Nanobody mutants against Tylenchina cyanate hydratase

The nanobody (VHH) in this series covered a surface near the N-terminus of Tylenchina cyanate hydratase, made up of a helix, the short loop after it and parts of the neighbouring helices.

Target sequence: MTREEVTEKIRVGKVRNGLSWVSIAEKIGKSPEWTTAACLGQFPFSKEEAEKLGELFNLTNEDVAWLQVIPYRNVKHTVPEDPTLYRLHE

Starting binder: EVQLVESGGGLVQPGGSLRLSCAASGYSIIGYDLGWYRQAPGKGREFVAAIFWDGSTEYADSVKGRFTISRDNSKNTVYLQMNSLRAEDTAVYYCAAFDTYGDDYNYWGQGTQVTVSS

Predicted structure:
């Protein structure tokens, strides 16, 4: 639940700053595909990765801590049910 | 093959209104996060407004209450209604579309000039 709030901060911050997923991935040193999934709440970040995201998005220390917690599984964040939305990722 | 094209810019007096349009071609904007950004002469690009795939919106503090972002999926278009325009709103306005789940379809328009002058 709190991790979901941090996930939303990142999603909104990405658009407010006009950033691509590739640019965020370069900041944290991961692949764009992994970075997208993790930032949308599917994987925990390492401490170093979470701290870099905190700098990029002006997150609190609590937010950074939540990024390191193994995320609660959520149907909305796994496989999309809408085939059209799923195709947009390819 | 895929484009974002801004239109609706122009010269307007202070207190006036304009509606900017950003038409997408080659793909559907459903499922995208869409934003308007602006750049005044001698300044960096700044965020103006966004409308997310779920319909939620965000606005820069400087435009809240005066600007409204909206989308019309049937026309594949996002709009920025700008009311109570001020001289400081003078800028080139850019539209962008961001794929929530990847970068394959991130797009920026070429910009439309808005000038607010007496």
């Amino acid at each position: 639940m709190t991790r979901e709030e941090v996930t939303e901060k990142i999603r909104v911050g990405k658009v407010r700053n006009g950033l691509s997923w590739v640019s965020i991935a370069e900041k944290i040193g991961k692949s764009p595909e992994w970075t997208t999934a993790a930032c949308l709440g599917q994987f925990p970040f390492s401490k170093e990765e979470a701290e870099k995201l905190g700098e990029l998005f002006n997150l609190t220390n609590e937010d950074v801590a939540w990024l390191q917690v193994i995320p609660y599984r959520n149907v909305k964040h796994t496989v999309p049910e809408d085939p059209t939305l799923y195709r947009l990722h390819e | 093959e895929v484009q974002l094209v801004e239109s609706g810019g122009g010269l307007v007096q202070p207190g006036g209104s304009l509606r900017l349009s950003c038409a997408a071609s080659g793909y559907s904007i459903i499922g995208y996060d869409l934003g308007w950004y602006r750049q005044a002469p001698g300044k960096g690009r700044e965020f103006v407004a966004a409308i997310f795939w779920d319909g939620s919106t965000e606005y820069a503090d400087s435009v809240k209450g005066r600007f409204t972002i909206s989308r019309d999926n049937s026309k594949n278009t996002v709009y920025l209604q700008m009311n109570s325009l001020r001289a400081e709103d003078t800028a080139v306005y850019y539209c962008a579309a961001f794929d929530t789940y990847g970068d394959d379809y991130n797009y920026w328009g070429q910009g439309t000039q808005v000038t607010v002058s007496s």

Every structure here was modelled, and each mutant's effect on binding was inferred by computation, not measured. Numbering ran sequentially along each chain, without an antibody scheme. Each mutant was made from the best design so far, the incumbent, and compared with it. All mutations were in the binder.

In the starting model, CDR2 lay over target R11, V12 and V15, with binder E58 salt-bridged to target R16. Framework residues Y37, F47 and W108 met the target between V15 and G18, and CDR3 reached target S20, W21, V22 and L40.

Predicted affinity for the D33→W, Y105→R mutant went down, and no reliable binding pose emerged. D33 in CDR1 had formed a salt bridge with target R11 and rested against V15, while Y105 in CDR3 had no stable contact. Replacing a small acid with a bulky indole may have crowded that site as well as removing the charge pair.

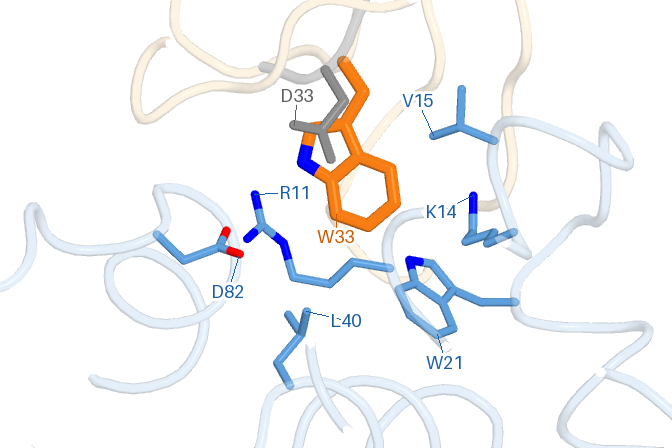
D33→W near target R11 and V15, with the old side chain in gray, the new one in orange and target residues in blue. Each close-up shows one of several predicted models, with close polar atoms joined by dashes; the text follows the consensus of the predictions, so the two can differ.

With Y32→F and D103→Y, modelled binding held steady. Position 32 in CDR1 stayed off the target. D103 in CDR3 had lain along target S20, W21 and V22, hydrogen-bonding to the backbone of the latter two. The pose shifted and the tyrosine met target P32 and E33 instead, apparently an even trade.

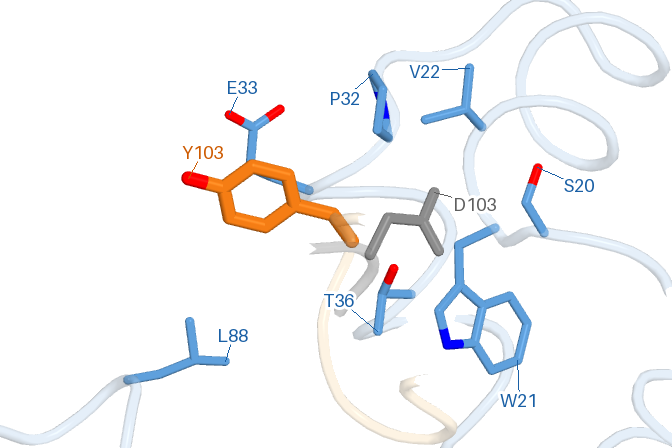
D103→Y with target S20, W21, V22, P32 and E33.

A50→L with D104→S left the predicted hold on the target looser, with no dependable pose. A50 in CDR2 had only grazed target V15, and D104 in CDR3 had no lasting contact. Leucine may have been too large for the space beside V15.

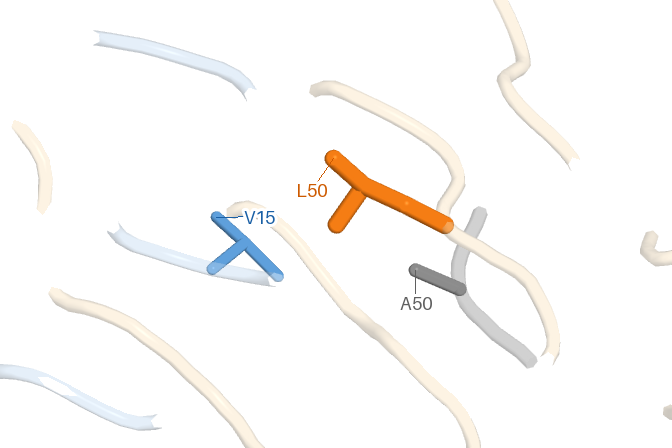
A50→L beside target V15.

F52→G with T100→I was predicted to weaken binding, and the complex could not be modelled with confidence. Glycine removed the CDR2 ring that had covered target R11, V12 and V15. T100 in CDR3 had hydrogen-bonded to target W21 through its backbone, which isoleucine could also do in principle, so the lost packing was the more obvious suspect.

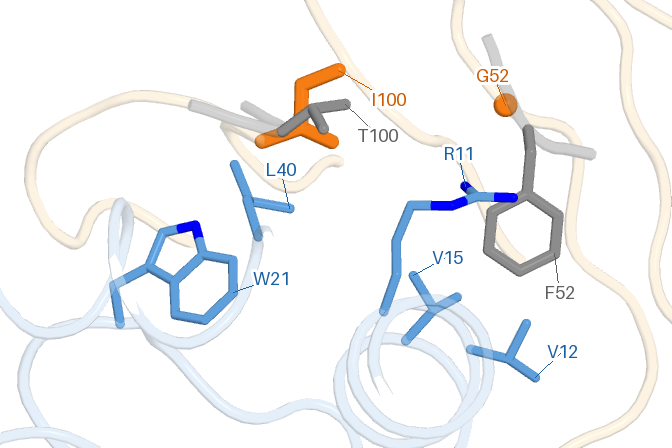
F52→G and T100→I with target R11, V12, V15 and W21.

Relative to the incumbent, I30→V with F52→L made the modelled interaction neither stronger nor weaker. Position 30 in CDR1 remained clear of the target. Leucine gave up the ring's packing and only brushed target E8 and R11. Binder D103 lost its hydrogen bonds, but a new one from the backbone of binder Y59 to target R16 may have compensated.

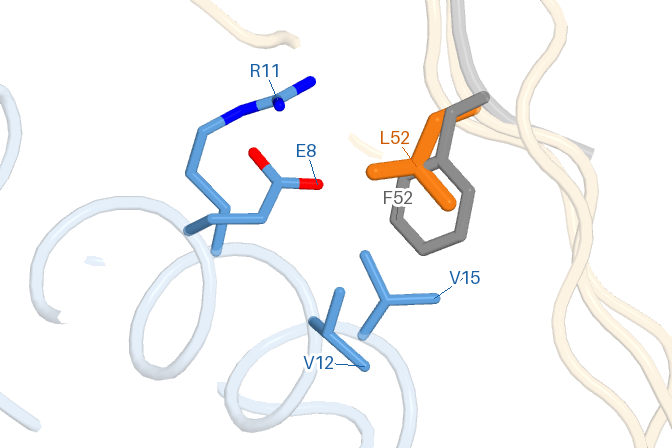
F52→L with target E8, R11, V12 and V15.

Predicted affinity for the T100→G, G102→D mutant stayed about the same. Glycine at 100 kept the backbone hydrogen bond to target W21, which therefore did not need threonine's side chain. The aspartate at 102, also in CDR3, only skimmed W21, much as glycine had.

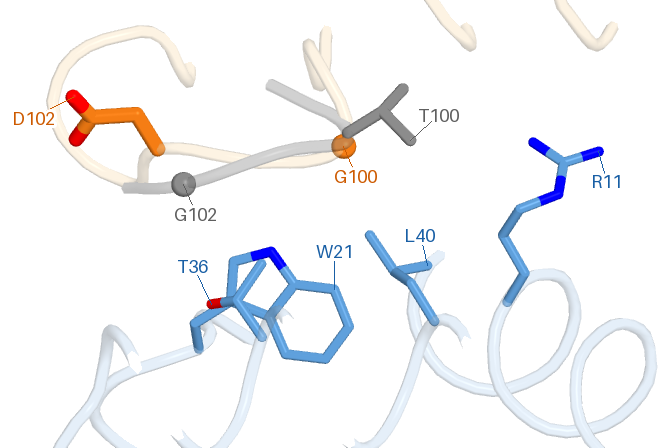
T100→G and G102→D near target W21 and T36.

With Y101→W and G102→I, computed binding was essentially unchanged. Isoleucine reached target E33 and T36, but tryptophan gave up the tyrosine's contact with target L40, and binder T100 lost its hydrogen bond to target W21. Gains and losses along CDR3 seemed to cancel.

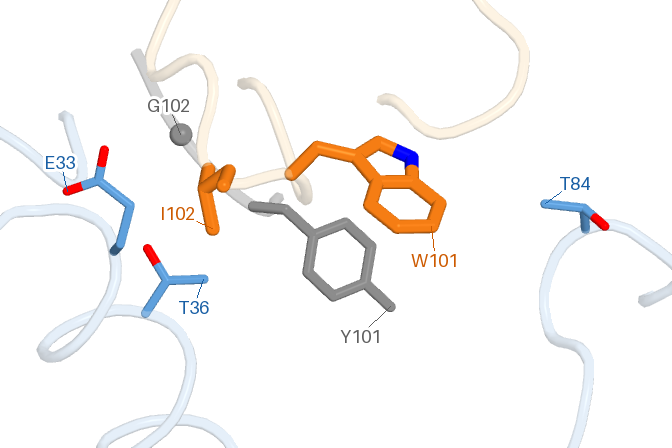
Y101→W and G102→I near target E33 and T36, with the old binder laid onto the new pose.

Y32→L with F98→H left the predicted hold about as it was. Position 32 again made no stable contact. Histidine at 98 in CDR3 kept the contact with target G18 and added V15. Binder N106 picked up target L19 and S20, while binder D103 let go of target S20 and W21.

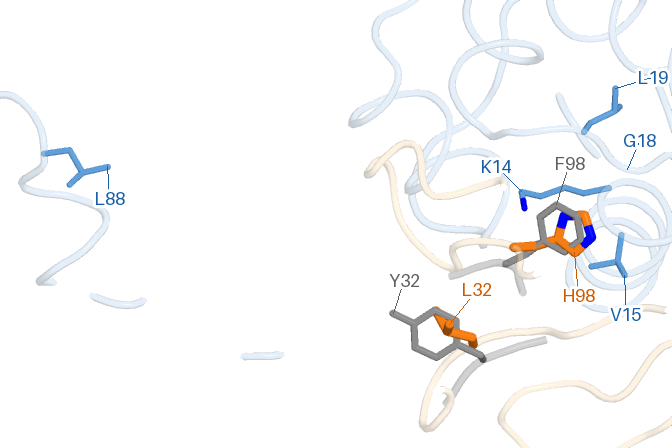
Y32→L and F98→H with target V15, G18 and L19.

D103→L with Y105→F was predicted to leave binding much the same. Like the earlier tyrosine, leucine at 103 left the target's S20–V22 stretch for P32 and E33, while position 105 stayed out of contact. The aspartate's hydrogen bonds again appeared replaceable.

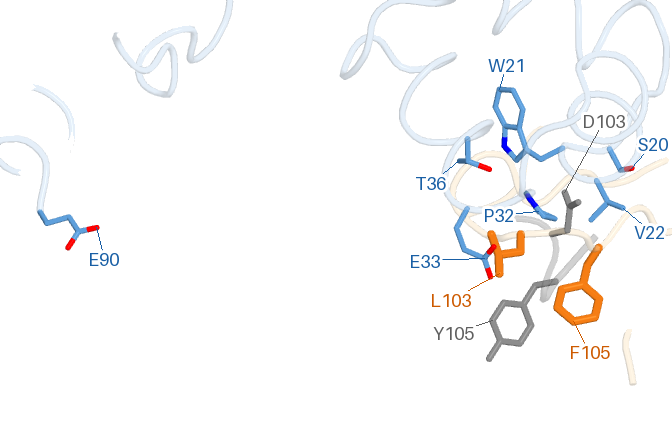
D103→L and Y105→F with target S20, W21, V22, P32 and E33.

Relative to the incumbent, F98→S with T100→L made the predicted interaction weaker, leaving no credible pose. Small, polar serine probably could not replace the ring lying against target G18. Both mutants with a larger aliphatic residue at 100, next to target W21, had now fared poorly, so either mutation could have contributed.

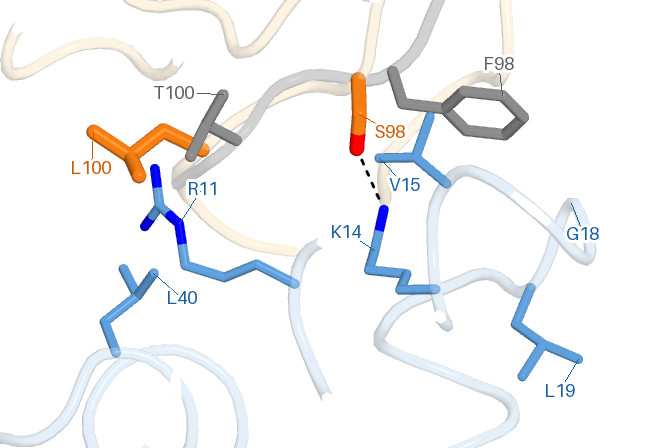
F98→S and T100→L with target K14, V15, G18 and L19.

Predicted affinity for the A50→H, D99→Y mutant dropped, and its placement on the target was uncertain. A50 had lightly touched target V15, and D99 in CDR3 had done the same with target K14 and W21. Rings may have overfilled either site, and tyrosine also removed a negative charge near the lysine.

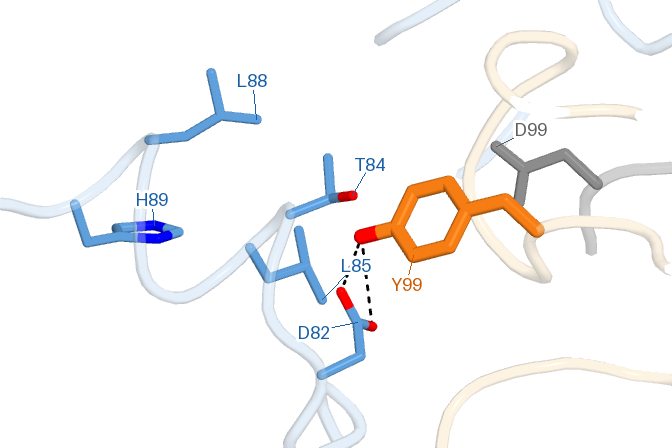
D99→Y with target D82, T84, L85, L88 and H89.

With S56→I and F98→L, modelled binding improved, and this mutant became the incumbent. Isoleucine in CDR2 only grazed target R11, as serine had. Leucine moved position 98's contact from target G18 to V15, a natural aliphatic partner. New hydrogen bonds linked the backbones of binder Y59 and D99 to target R16 and K14, and binder R45 to the backbone of target N17. These apparently outweighed contacts lost by binder Y101 and D103, though neither mutation was tested alone.

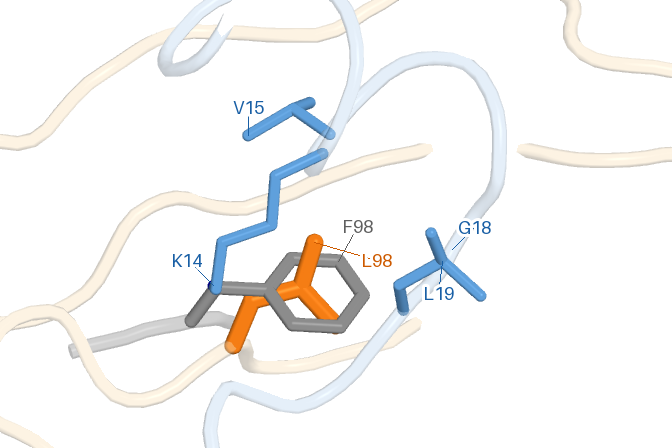
F98→L with target K14, V15, G18 and L19.

G102→L with Y105→W loosened the predicted hold, and no convincing pose remained. G102 had sat lightly against target W21, P32 and T36, and Y105 had no regular partner. The contacts did not explain the decline, particularly as isoleucine had been tolerated at 102.

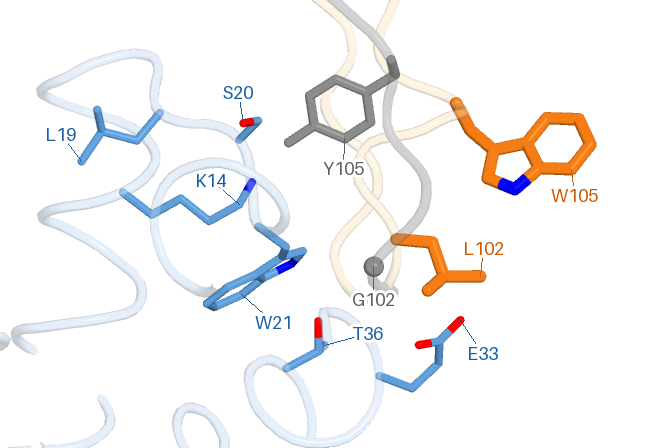
G102→L and Y105→W with target S20, W21, E33 and T36.

A50→I with Y105→K was predicted to weaken binding greatly, with no trustworthy pose. Every enlargement of A50 had now accompanied a decline, suggesting little room beside target V15. Position 105 had been out of contact, but only phenylalanine had been tolerated there, so the lysine may have shared the blame.

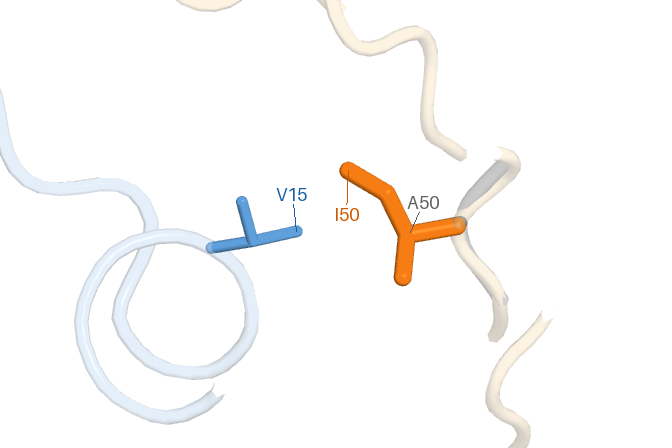
A50→I beside target V15, with the mutant laid onto the incumbent's pose.

Relative to the incumbent, D33→L with L98→I made the computed interaction far weaker, and the pose became unreliable. Both original side chains had rested on target V15. Losing the charge at 33 or moving the branch point at 98 may have spoiled the fit around that valine.

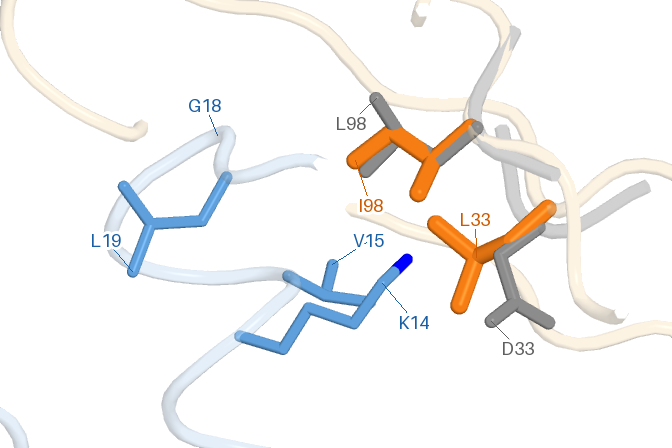
D33→L and L98→I near target K14, V15 and G18, with the mutant laid onto the incumbent's pose.

Predicted affinity for the E58→Q, Y101→W mutant was about level with the incumbent's. Glutamine in CDR2 still lay against target V12 and replaced the salt bridge to R16 with a hydrogen bond, suggesting that a neutral polar partner sufficed. Tryptophan only brushed target W21, T36 and L40, adding little over tyrosine.

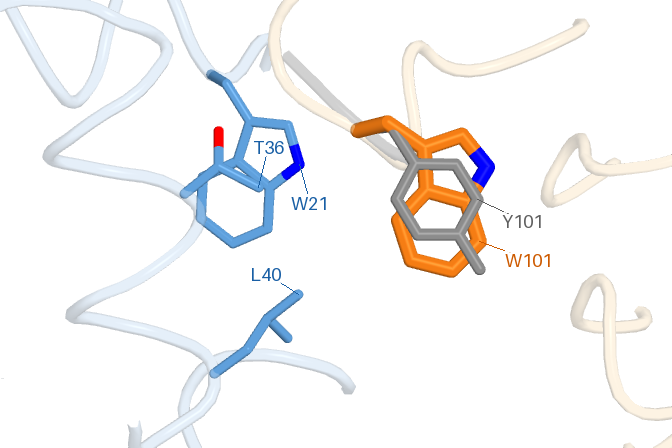
Y101→W with target W21, T36 and L40.

With F52→L and G102→Y, predicted binding improved, and both mutations were carried forward. Leucine kept target R11 and V15 but released V12. Tyrosine settled on target P32 and E33, where glycine had offered almost nothing, and aromatic rings pack well on proline. Binder A50 also closed on target V15, and binder D99 formed a salt bridge with target K14. Since F52→L had appeared in an earlier neutral mutant, the tyrosine was the likelier contributor.

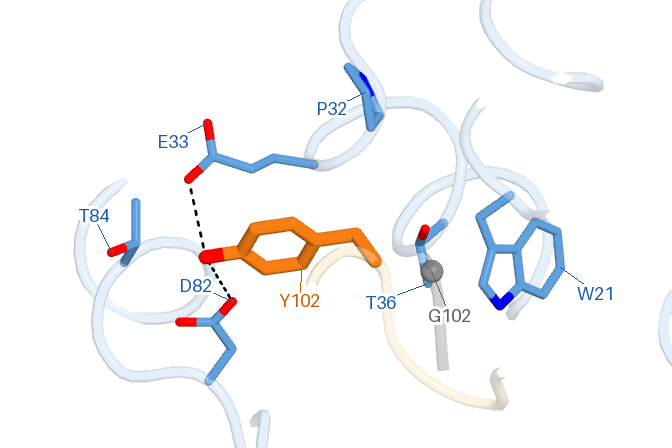
G102→Y with target W21, P32, E33 and T36.

W53→D with D103→T tightened the modelled hold, giving a new incumbent. W53 in CDR2 had barely reached target R11, D103 had by then left the interface, and neither replacement made a stable contact. The gain seemed indirect: binder D99 and Y102 engaged target W21, and binder Y101 regained target L40. An extra negative charge near R11 may also have helped.

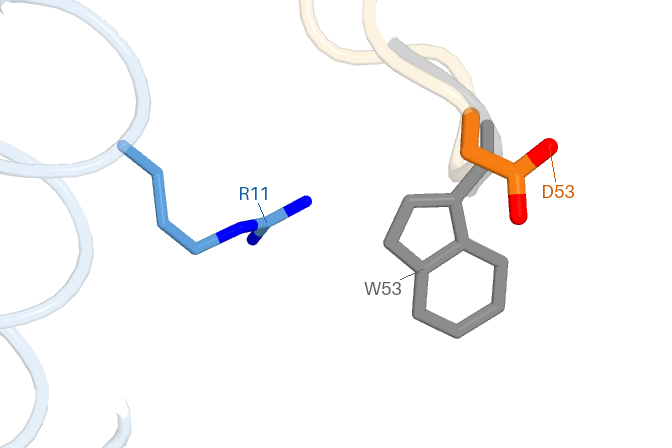
W53→D near target R11.

L52→F with Y102→G was predicted to weaken binding sharply, so the incumbent stood. Phenylalanine recovered target V12, but glycine abandoned the tyrosine's broad contact with target W21, V22, P32, E33 and T36. Binder A50, I56 and Y59 also lost contacts. The reversal confirmed the pair's value in the model without separating the two mutations.

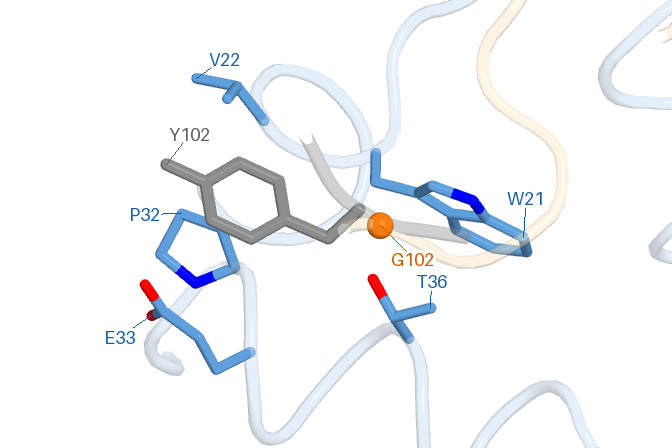
Y102→G with target W21, V22, P32, E33 and T36.

The best design carried F52→L, W53→D, S56→I, F98→L, G102→Y and D103→T. It had a confidently modelled interface and was predicted to bind far better than the starting nanobody.

Final binder: EVQLVESGGGLVQPGGSLRLSCAASGYSIIGYDLGWYRQAPGKGREFVAAILDDGITEYADSVKGRFTISRDNSKNTVYLQMNSLRAEDTAVYYCAALDTYYTDYNYWGQGTQVTVSS

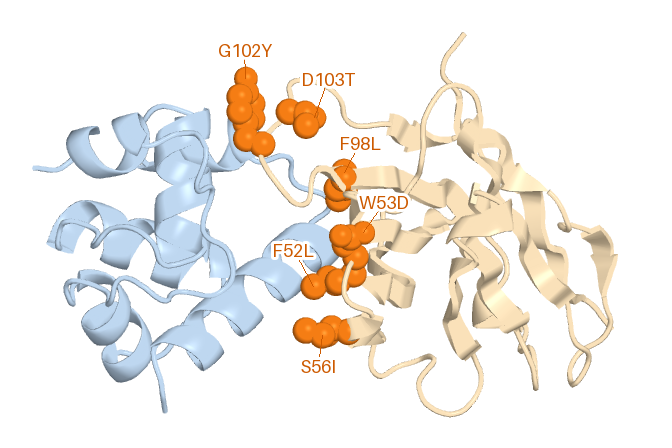
The final complex, with the target in pale blue, the binder in pale orange and side chains that differ from the start as orange spheres.

Overall, the predictions favored a close fit around target V15, with aspartate at binder position 33, alanine at 50 and leucines at 52 and 98, while framework Y37, F47 and W108 covered the target's V15–G18 stretch. They favored acidic partners for the target's basic residues: binder D54 for R11, D99 for K14 and E58 for R16, although glutamine also served at 58. Around target W21, the preferred CDR3 offered backbone hydrogen bonds from 99 and 100, a tyrosine at 101 against target L40, and a tyrosine at 102 spanning target W21, V22, P32, E33 and T36. Binder positions 32 and 103 were permissive.

Because mutations came in pairs, the cautions were tentative. The predictions disfavored mutants that enlarged binder A50, replaced D33 or D99, put glycine at 52, placed serine or isoleucine at 98, introduced leucine or isoleucine at 100, or put a basic residue or tryptophan at 105.